# Mutating a minibinder against a Chloroflexota recombinase domain

The target is a Chloroflexota protein annotated as containing a resolvase/invertase-type recombinase catalytic domain, and the sequence used here may cover just one domain. The binder is a helical minibinder of 69 residues.

Target sequence: MLSNLMISEDSHRIDYLNHNLMGSGRAFGVYVRGKKAINQPYSAEVKHRLYASLDYVNRYLNEKELAAIYIDIANHHYNYCAAFFKLVKDIKKGLFNKVLFADLDEIMNEEELATVLYQLADDNENLEIIDLNGNIFQAPKMPINHLLGV

Starting binder: MSEAAREVAIGLRYLLEIFADDPDARAIIEEALDEVENGGLSDDRAYEVFREANRELFRYLLNEDRRRR

Modelled complex:
């Protein structure tokens, strides 16, 4: 378990845990987003989601293959996406092809983020996107409209 | 400069760091940063500029994949 990770109080944090894993085909990343409450120095939601993700890694994945952790801290005025942008860039560079999302449903409810994830999966057939609820995201091989013959 | 504009400017500068190696993305962010720092914006308008910059960056990323063809 990665028990000594510090969580940034500002807006985002990106921890590269093992650069030797990048590009190996076994490396994976973890993405966590949560809201910062007014007048609190830490986001309990971010901490909870991070620990749940690390528990999932310990139980169902290989902790030694975890290469990076991406954290965004949103506030009630806007969703901050700096770590998400870096995650997208890192996937496009081929640094890893597997990502665990603490709450993929939340991300998929945001049209712009969902569209980026669909395009990443379409462009990279080896990309594996997983959430903590047992869902495995897969881009359709054909759009629904195309399958209907129109 | 309002408190929201200062907060947004800090957020935009973090995005500049994320996109440091990408001049086209930096141009999007720098235009927003100039508006926020020099535009005399209300709190609500400053937050909207930040949201608009993020949307433009998402559209940029989607188009970047197609351009690398």
């Amino acid at each position: 378990m990665l028990s000594n990770l510090m969580i940034s109080e500002d807006s985002h944090r990106i921890d590269y845990l093992n650069h030797n894993l990048m590009g190996s085909g076994r490396a994976f990343g973890v993405y966590v987003r949560g809201k910062k409450a007014i007048n609190q120095p830490y986001s309990a939601e971010v901490k909870h989601r991070l620990y749940a993700s690390l528990d999932y890694v310990n139980r169902y994945l290989n902790e030694k293959e975890l290469a990076a952790i991406y954290i965004d801290i949103a506030n009630h005025h806007y969703n901050y996406c700096a770590a998400f942008f870096k995650l997208v860039k890192d996937i496009k560079k081929g640094l890893f092809n597997k990502v665990l999302f603490a709450d993929l449903d939340e991300i998929m409810n945001e049209e712009e983020l969902a569209t980026v994830l669909y395009q990443l999966a379409d462009d990279n057939e080896n990309l594996e996107i997983i959430d903590l609820n047992g869902n495995i995201f897969q881009a359709p091989k054909m759009p629904i409209n195309h399958l209907l013959g129109v | 400069m309002s408190e929201a504009a200062r907060e947004v400017a800090i957020g935009l500068r973090y995005l500049l760091e994320i996109f440091a190696d990408d001049p086209d993305a930096r141009a999007i962010i720098e235009e927003a940063l100039d508006e926020v720092e020099n535009g005399g914006l209300s709190d609500d308008r400053a937050y909207e500029v930040f949201r608009e910059a993020n949307r433009e960056l998402f559209r940029y990323l989607l188009n970047e994949d197609r351009r690398r063809r």

The site on the target comprised a loop bearing H77, Y78 and Y80, a hydrophobic helical surface around F85 and V116, and a charged rim including K89, K92 and E112. The binder met it mainly with helices 1 and 3.

All structures and effects on binding described here were computed, and none was measured in a laboratory. A script chose the mutations, and each trial was built on and compared with the current lead, initially the starting binder.

## Trial 1: Y to D at position 14

Replacing this helix 1 tyrosine with aspartate was predicted to be neutral. The tyrosine had rested against target H12. The aspartate kept that contact and hydrogen-bonded to target S11 and Y80, while binder E7 lost its hydrogen bond to target Y78. The gains and losses may have cancelled, and the lead was unchanged.

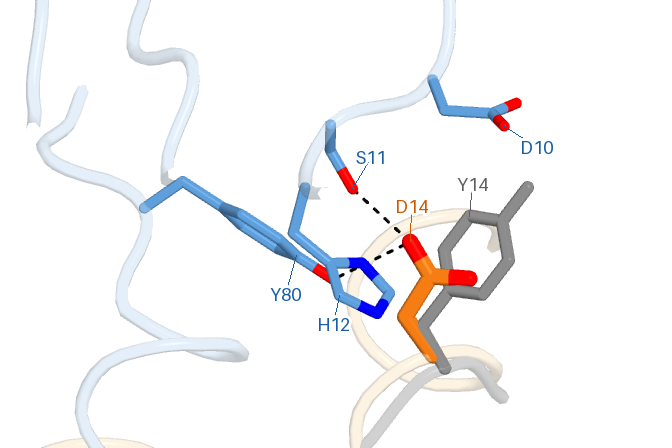
Y to D at binder position 14 beside target S11, H12 and Y80, with the old side chain gray, the new one orange and target residues blue. Throughout, dashed lines are the polar contacts of just the one model drawn; the text counts only contacts that most of the models share.

## Trial 2: L to W at position 62

Tryptophan at this helix 3 position was expected to reduce affinity sharply. Leucine had sat against target T115, V116 and Q119. Tryptophan stayed with Q119, adding a backbone hydrogen bond, but left the other two for target I144 and L148. The ring was probably too large for the leucine's place, and it was not kept.

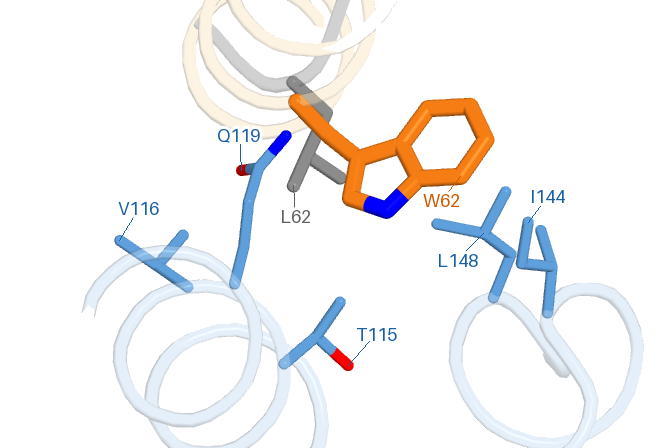
L to W at binder position 62, with target T115, V116, Q119, I144 and L148.

## Trial 3: I to L at position 18

The prediction for this helix 1 swap was strongly deleterious. Isoleucine had touched target A82, F85 and K86, and leucine no longer reached F85. Binder R55 gained a salt bridge to target E112, but binder E7 and R51 lost hydrogen bonds to the target loop. Since the two side chains are isomers, shape was the likely issue. Isoleucine stayed.

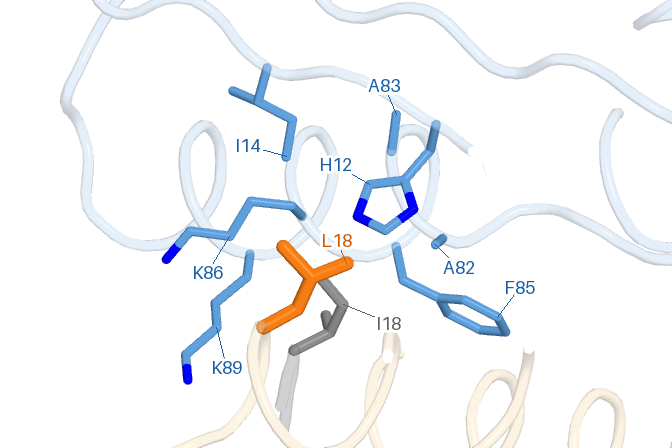
I to L at binder position 18, near target A82, F85 and K86.

## Trial 4: I to T at position 18

Threonine at the same position was expected to reduce affinity. It held on to target F85 and K86 but lost A82, and a new salt bridge from binder D22 to target K89 did not compensate. Threonine shares isoleucine's branching next to the backbone, which may explain why it fared better than leucine, but it is smaller and more polar. It was dropped.

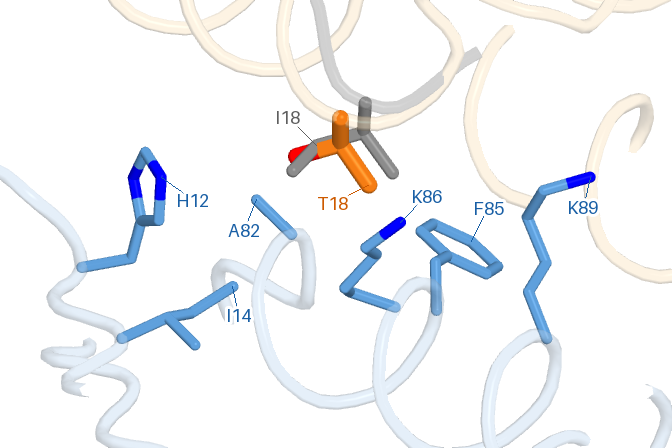
I to T at binder position 18, near target A82, F85, K86 and K89.

## Trial 5: F to Y at position 58

Adding a hydroxyl to this helix 3 ring was predicted to be deleterious. Phenylalanine had nestled among target C81, F84, F85, E112, L113 and V116. Tyrosine kept all but C81, and binder G11 lost its backbone hydrogen bond to target Y80. A hydroxyl is costly to bury without a partner, which plausibly mattered in this largely nonpolar pocket. The lead kept phenylalanine.

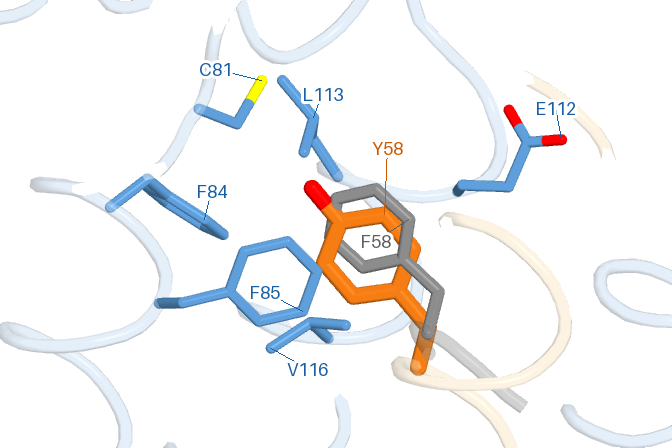
F to Y at binder position 58, among target C81, F84, F85, E112, L113 and V116.

## Trial 6: R to M at position 55

Methionine at this helix 3 position was expected to reduce affinity and was set aside. Arginine had lain against target E112, which methionine only grazed, and binder R51 lost its hydrogen bond to the backbone of target H77. A positive charge may have helped near the glutamate, although the lead showed no salt bridge there.

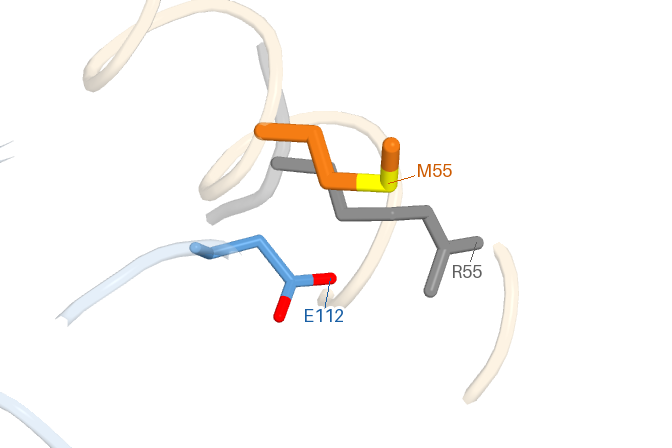
R to M at binder position 55, beside target E112.

## Trial 7: G to V at position 11, F to L at 19, Y to D at 47, F to M at 58

Together, these mutations were predicted to be severely deleterious. In the lead, binder G11 had hydrogen-bonded to target Y80 through its backbone, F19 had covered target F85 and K89, Y47 had met target H77 and Y78, and F58 had filled the pocket. Losing so much aromatic surface could account for the result, but no reliable binding pose emerged, and the set was discarded.

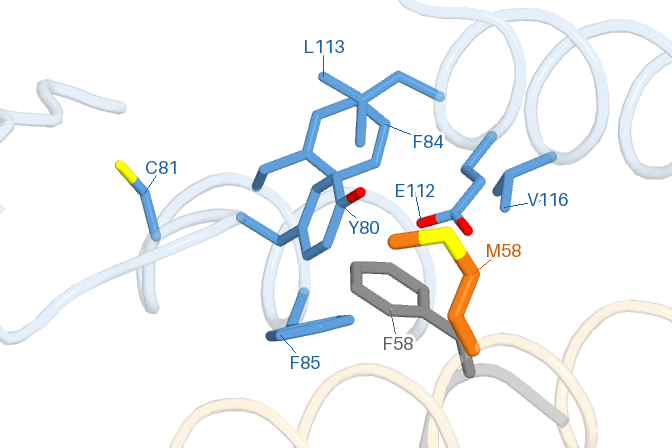
F to M at binder position 58, with target F84, F85, L113 and V116.

## Trial 8: F to W at position 19, D to E at 21, Y to N at 47, D to N at 65

A large drop in affinity was expected for this combination. Binder D21, in a loop, and D65, in helix 3, had formed salt bridges with target K89 and K92 respectively. Asparagine removed the charge at 65 and the ring at 47, while tryptophan added bulk where F19 had met target F85. The variant could not be placed confidently, so the cause stayed unclear and the lead stood.

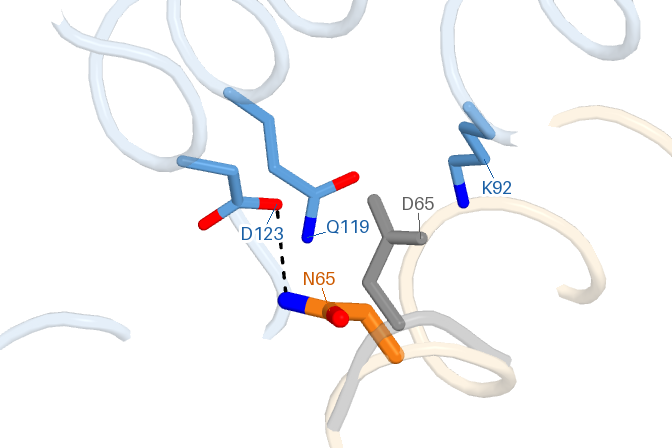
D to N at binder position 65, near target K92, Q119 and D123.

## Trial 9: F to W at position 58

Tryptophan in place of this helix 3 phenylalanine was expected to enhance affinity greatly. It retained target F84, F85, E112 and V116, gave up C81 and L113, and reached V88. Nearby, binder L61 moved off target F85 toward V88 and K92. The broader ring probably filled the pocket more fully, outweighing the hydrogen bonds that binder E7 and G11 lost to target Y78 and Y80. Tyrosine had also lost C81, so that contact alone could not explain either result. This variant became the current lead.

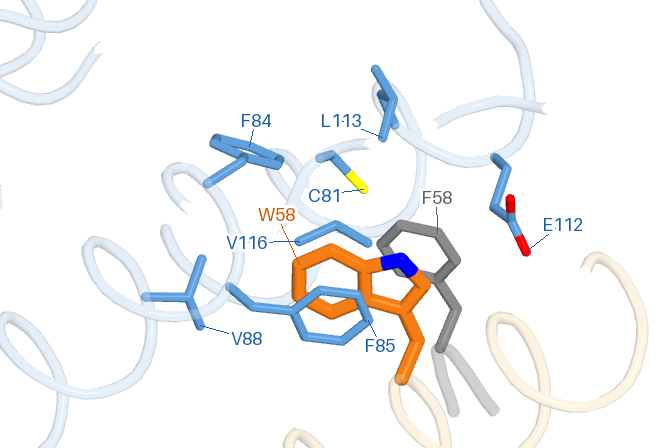
F to W at binder position 58, among target F84, F85, V88, L113 and V116.

## Trial 10: Y to H at position 47, F to Y at 50, W to S at 58, L to V at 61

These helix 3 mutations were predicted to be highly deleterious. Serine removed the pocket-filling ring, and valine shortened the side chain that had touched target V88, K89 and K92. The other two altered the binder rings facing target Y78. An emptied pocket was a reasonable suspect, but with no dependable pose it remained a guess. None was kept.

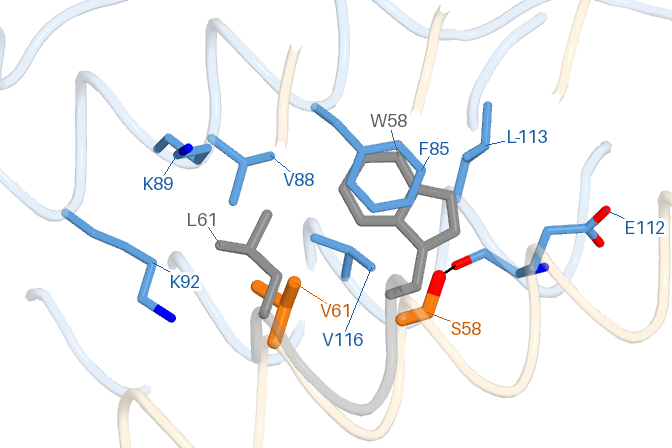
W to S at binder position 58 and L to V at 61, with target F85, V88, K92 and V116.

## Trial 11: R to N at position 6, D to Y at 21, W to L at 58, E to W at 64

This set was expected to reduce affinity substantially. Binder R6 had made no stable contact, and E64 had only brushed target K92. Binder D21, however, had paired with target K89 and K93, and W58 had occupied the pocket. Losing that charge and that ring may both have hurt, though the modelled pose was too uncertain to tell. The lead was retained.

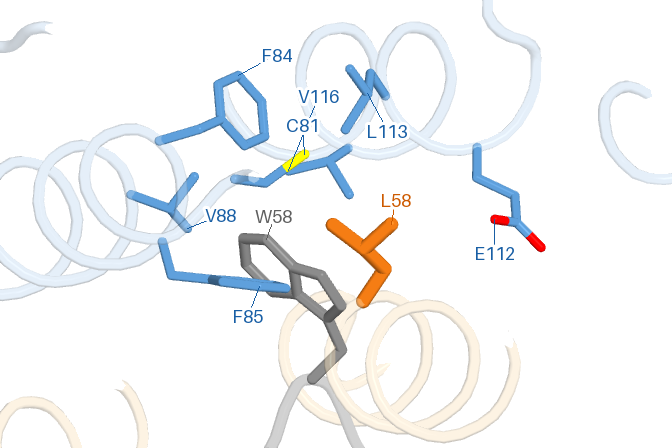
W to L at binder position 58, among target F84, F85, V88 and V116.

## Trial 12: G to Y at position 11, Y to D at 14, F to A at 50, N to F at 63

The combination was predicted to be beneficial. The pose shifted, and binder Y11 lay across target Y78, Y80, C81 and A82, where glycine had hardly reached Y80. Binder D14 hydrogen-bonded to target S11 and H12. Binder A50 gave up the phenylalanine's contact with target Y80 but made a backbone hydrogen bond with Y78, while binder F63 just skimmed target Q119. Binder E7 and N54 also gained hydrogen bonds to target Y80 and Y78 respectively.

Shrinking position 50 may have made room for the ring at 11. No single mutation could be credited, though, and aspartate 14 alone had been predicted neutral in an earlier lead. All four were carried into the new lead.

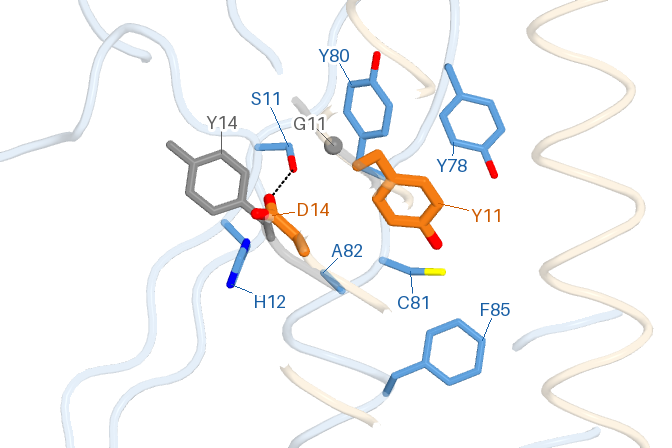
Y to D at binder position 14 and G to Y at 11, with target S11, H12, Y78, Y80, C81 and A82.

## Trial 13: L to M at position 61

Methionine at this helix 3 position was expected to leave affinity about the same. It kept leucine's contacts with target V88 and K89 and exchanged K92 for F85. A flexible nonpolar side chain of similar size apparently served equally well, and the lead kept leucine.

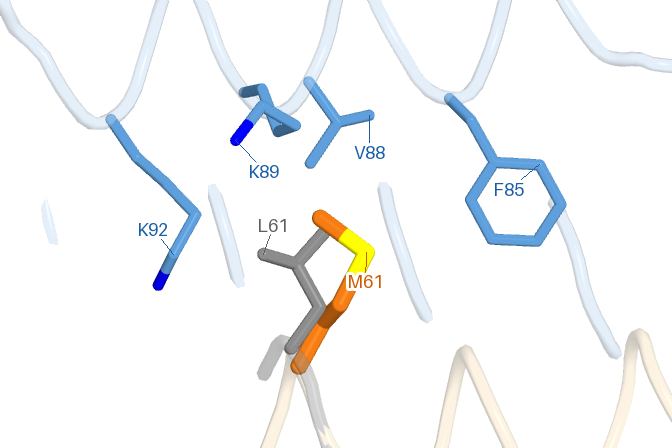
L to M at binder position 61, near target F85, V88, K89 and K92.

## Trial 14: Y to N at position 11, F to L at 19, R to I at 55, L to N at 62

The predicted effect of these mutations was strongly deleterious. They removed the binder rings on the target loop and on target F85, took away the charge near target E112, and put a polar group where binder L62 had met target V116. Lost nonpolar packing was a plausible cause, but there was no trustworthy pose to examine. The set was rejected.

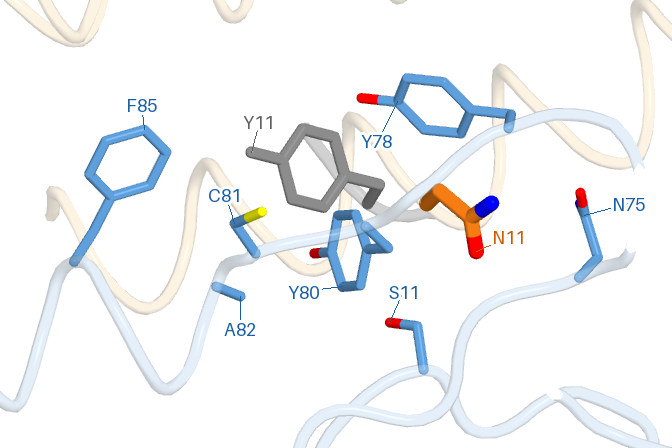
Y to N at binder position 11, beside target Y78, Y80, C81 and A82.

## Trial 15: I to D at position 18, Y to W at 47, R to H at 55, L to V at 61

Affinity was expected to fall steeply with this group. Binder D18 left the isoleucine's partners, target A82, K86 and K89, and hydrogen-bonded to target H12, while binder D14 lost its own bond to H12. Binder V61 touched F85 instead of target V88, K89 and K92. Binder W47 preserved the tyrosine's contacts, and H55 hydrogen-bonded to target E112. The packing lost at 18 and 61 may have outweighed the gains, and the lead stayed.

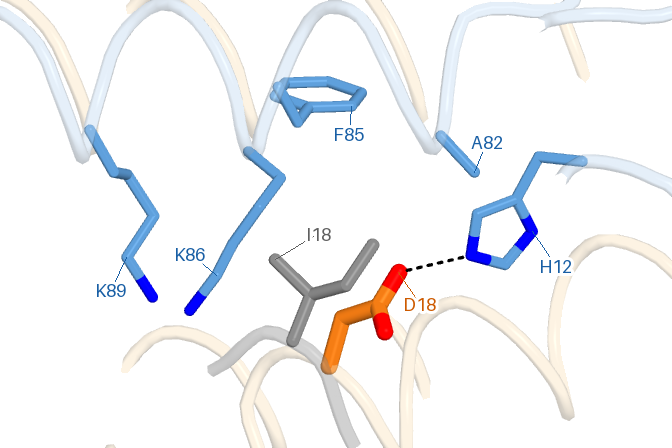
I to D at binder position 18, with target H12, A82, K86 and K89.

## Trial 16: L to Q at position 15, L to K at 57, F to K at 63, D to T at 65

This variant was predicted to be markedly deleterious. Binder L15 and L57 had both packed against target F85, F63 had been peripheral, and D65 had sat near the like charge of target D123. The binder now adopted a different pose, with its K57 paired to target D15, its T65 against target L54 and D55, and its Q15 and K63 contributing little. Polar side chains facing F85 probably disfavored the original site. Nothing was carried forward.

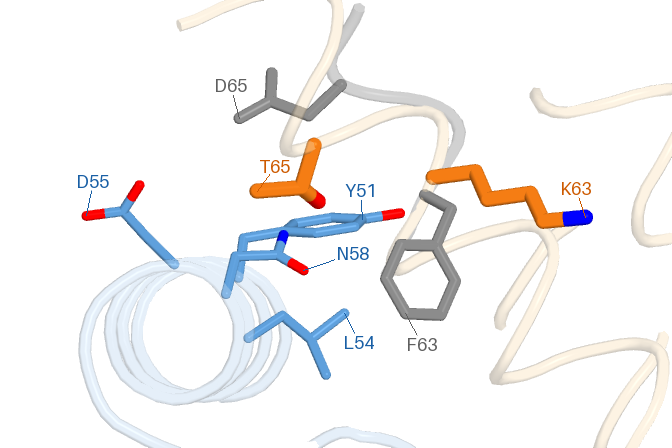
D to T at binder position 65 and F to K at 63, with the old binder laid onto the new pose near target Y51, L54, D55 and N58.

## Trial 17: F to Q at position 19

Glutamine at this helix 1 position was expected to reduce affinity. It hydrogen-bonded to target K89 but lost the phenylalanine's contact with F85, and binder L61 moved toward F85, away from target V88, K89 and K92. An exposed hydrogen bond was probably a poor trade for aromatic packing, and phenylalanine remained.

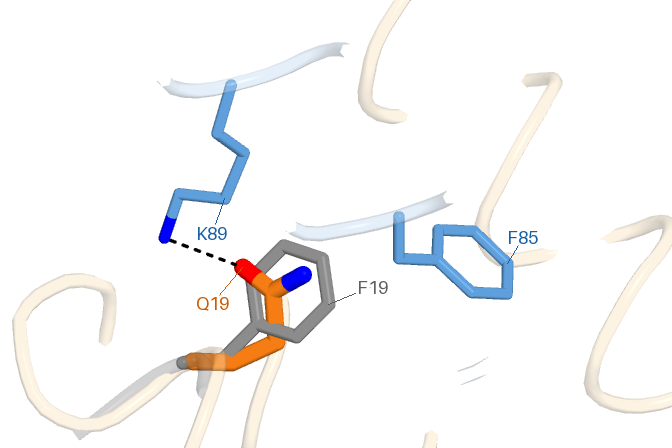
F to Q at binder position 19, beside target F85 and K89.

## The final design

The best design was the lead from trial 12, combining that trial's four mutations with F to W at position 58. Its interface was modelled with confidence, and it was predicted to bind far better than the starting binder.

Final binder: MSEAAREVAIYLRDLLEIFADDPDARAIIEEALDEVENGGLSDDRAYEVAREANRELWRYLLFEDRRRR

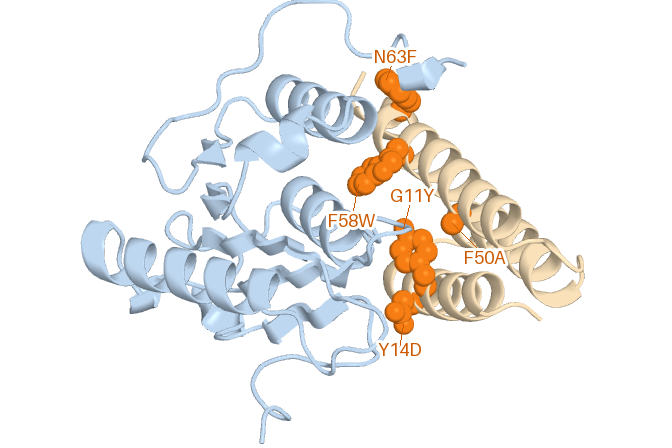
The final complex, with the target pale blue, the binder pale orange and side chains that differ from the start as orange spheres.

## What this target wants from a binder

The predictions favor a large aromatic side chain at binder position 58, in the pocket formed by target F84, F85, V88, L113 and V116. Tryptophan was preferred to phenylalanine, and phenylalanine to tyrosine. Around it they favor nonpolar packing: isoleucine at 18, phenylalanine at 19, leucine or methionine at 61, and leucine at 62. Binder L15 and L57 also covered target F85, although neither was tested alone.

At the target's Y78 and Y80 loop and neighboring H12, the predictions favor binder Y11, D14 and A50, a set tested only together and alongside F63. Binder E7, Y47 and N54 supported that side. At the rim, binder D21 paired with target K89 and K93, and binder R69 with target D123. Arginine was preferred to methionine at 55, near target E112.

The predictions argue against polar side chains facing target F85, a smaller residue in the pocket, tryptophan at 62, and even the conservative leucine at 18. New hydrogen bonds and salt bridges generally did not make up for lost nonpolar fit.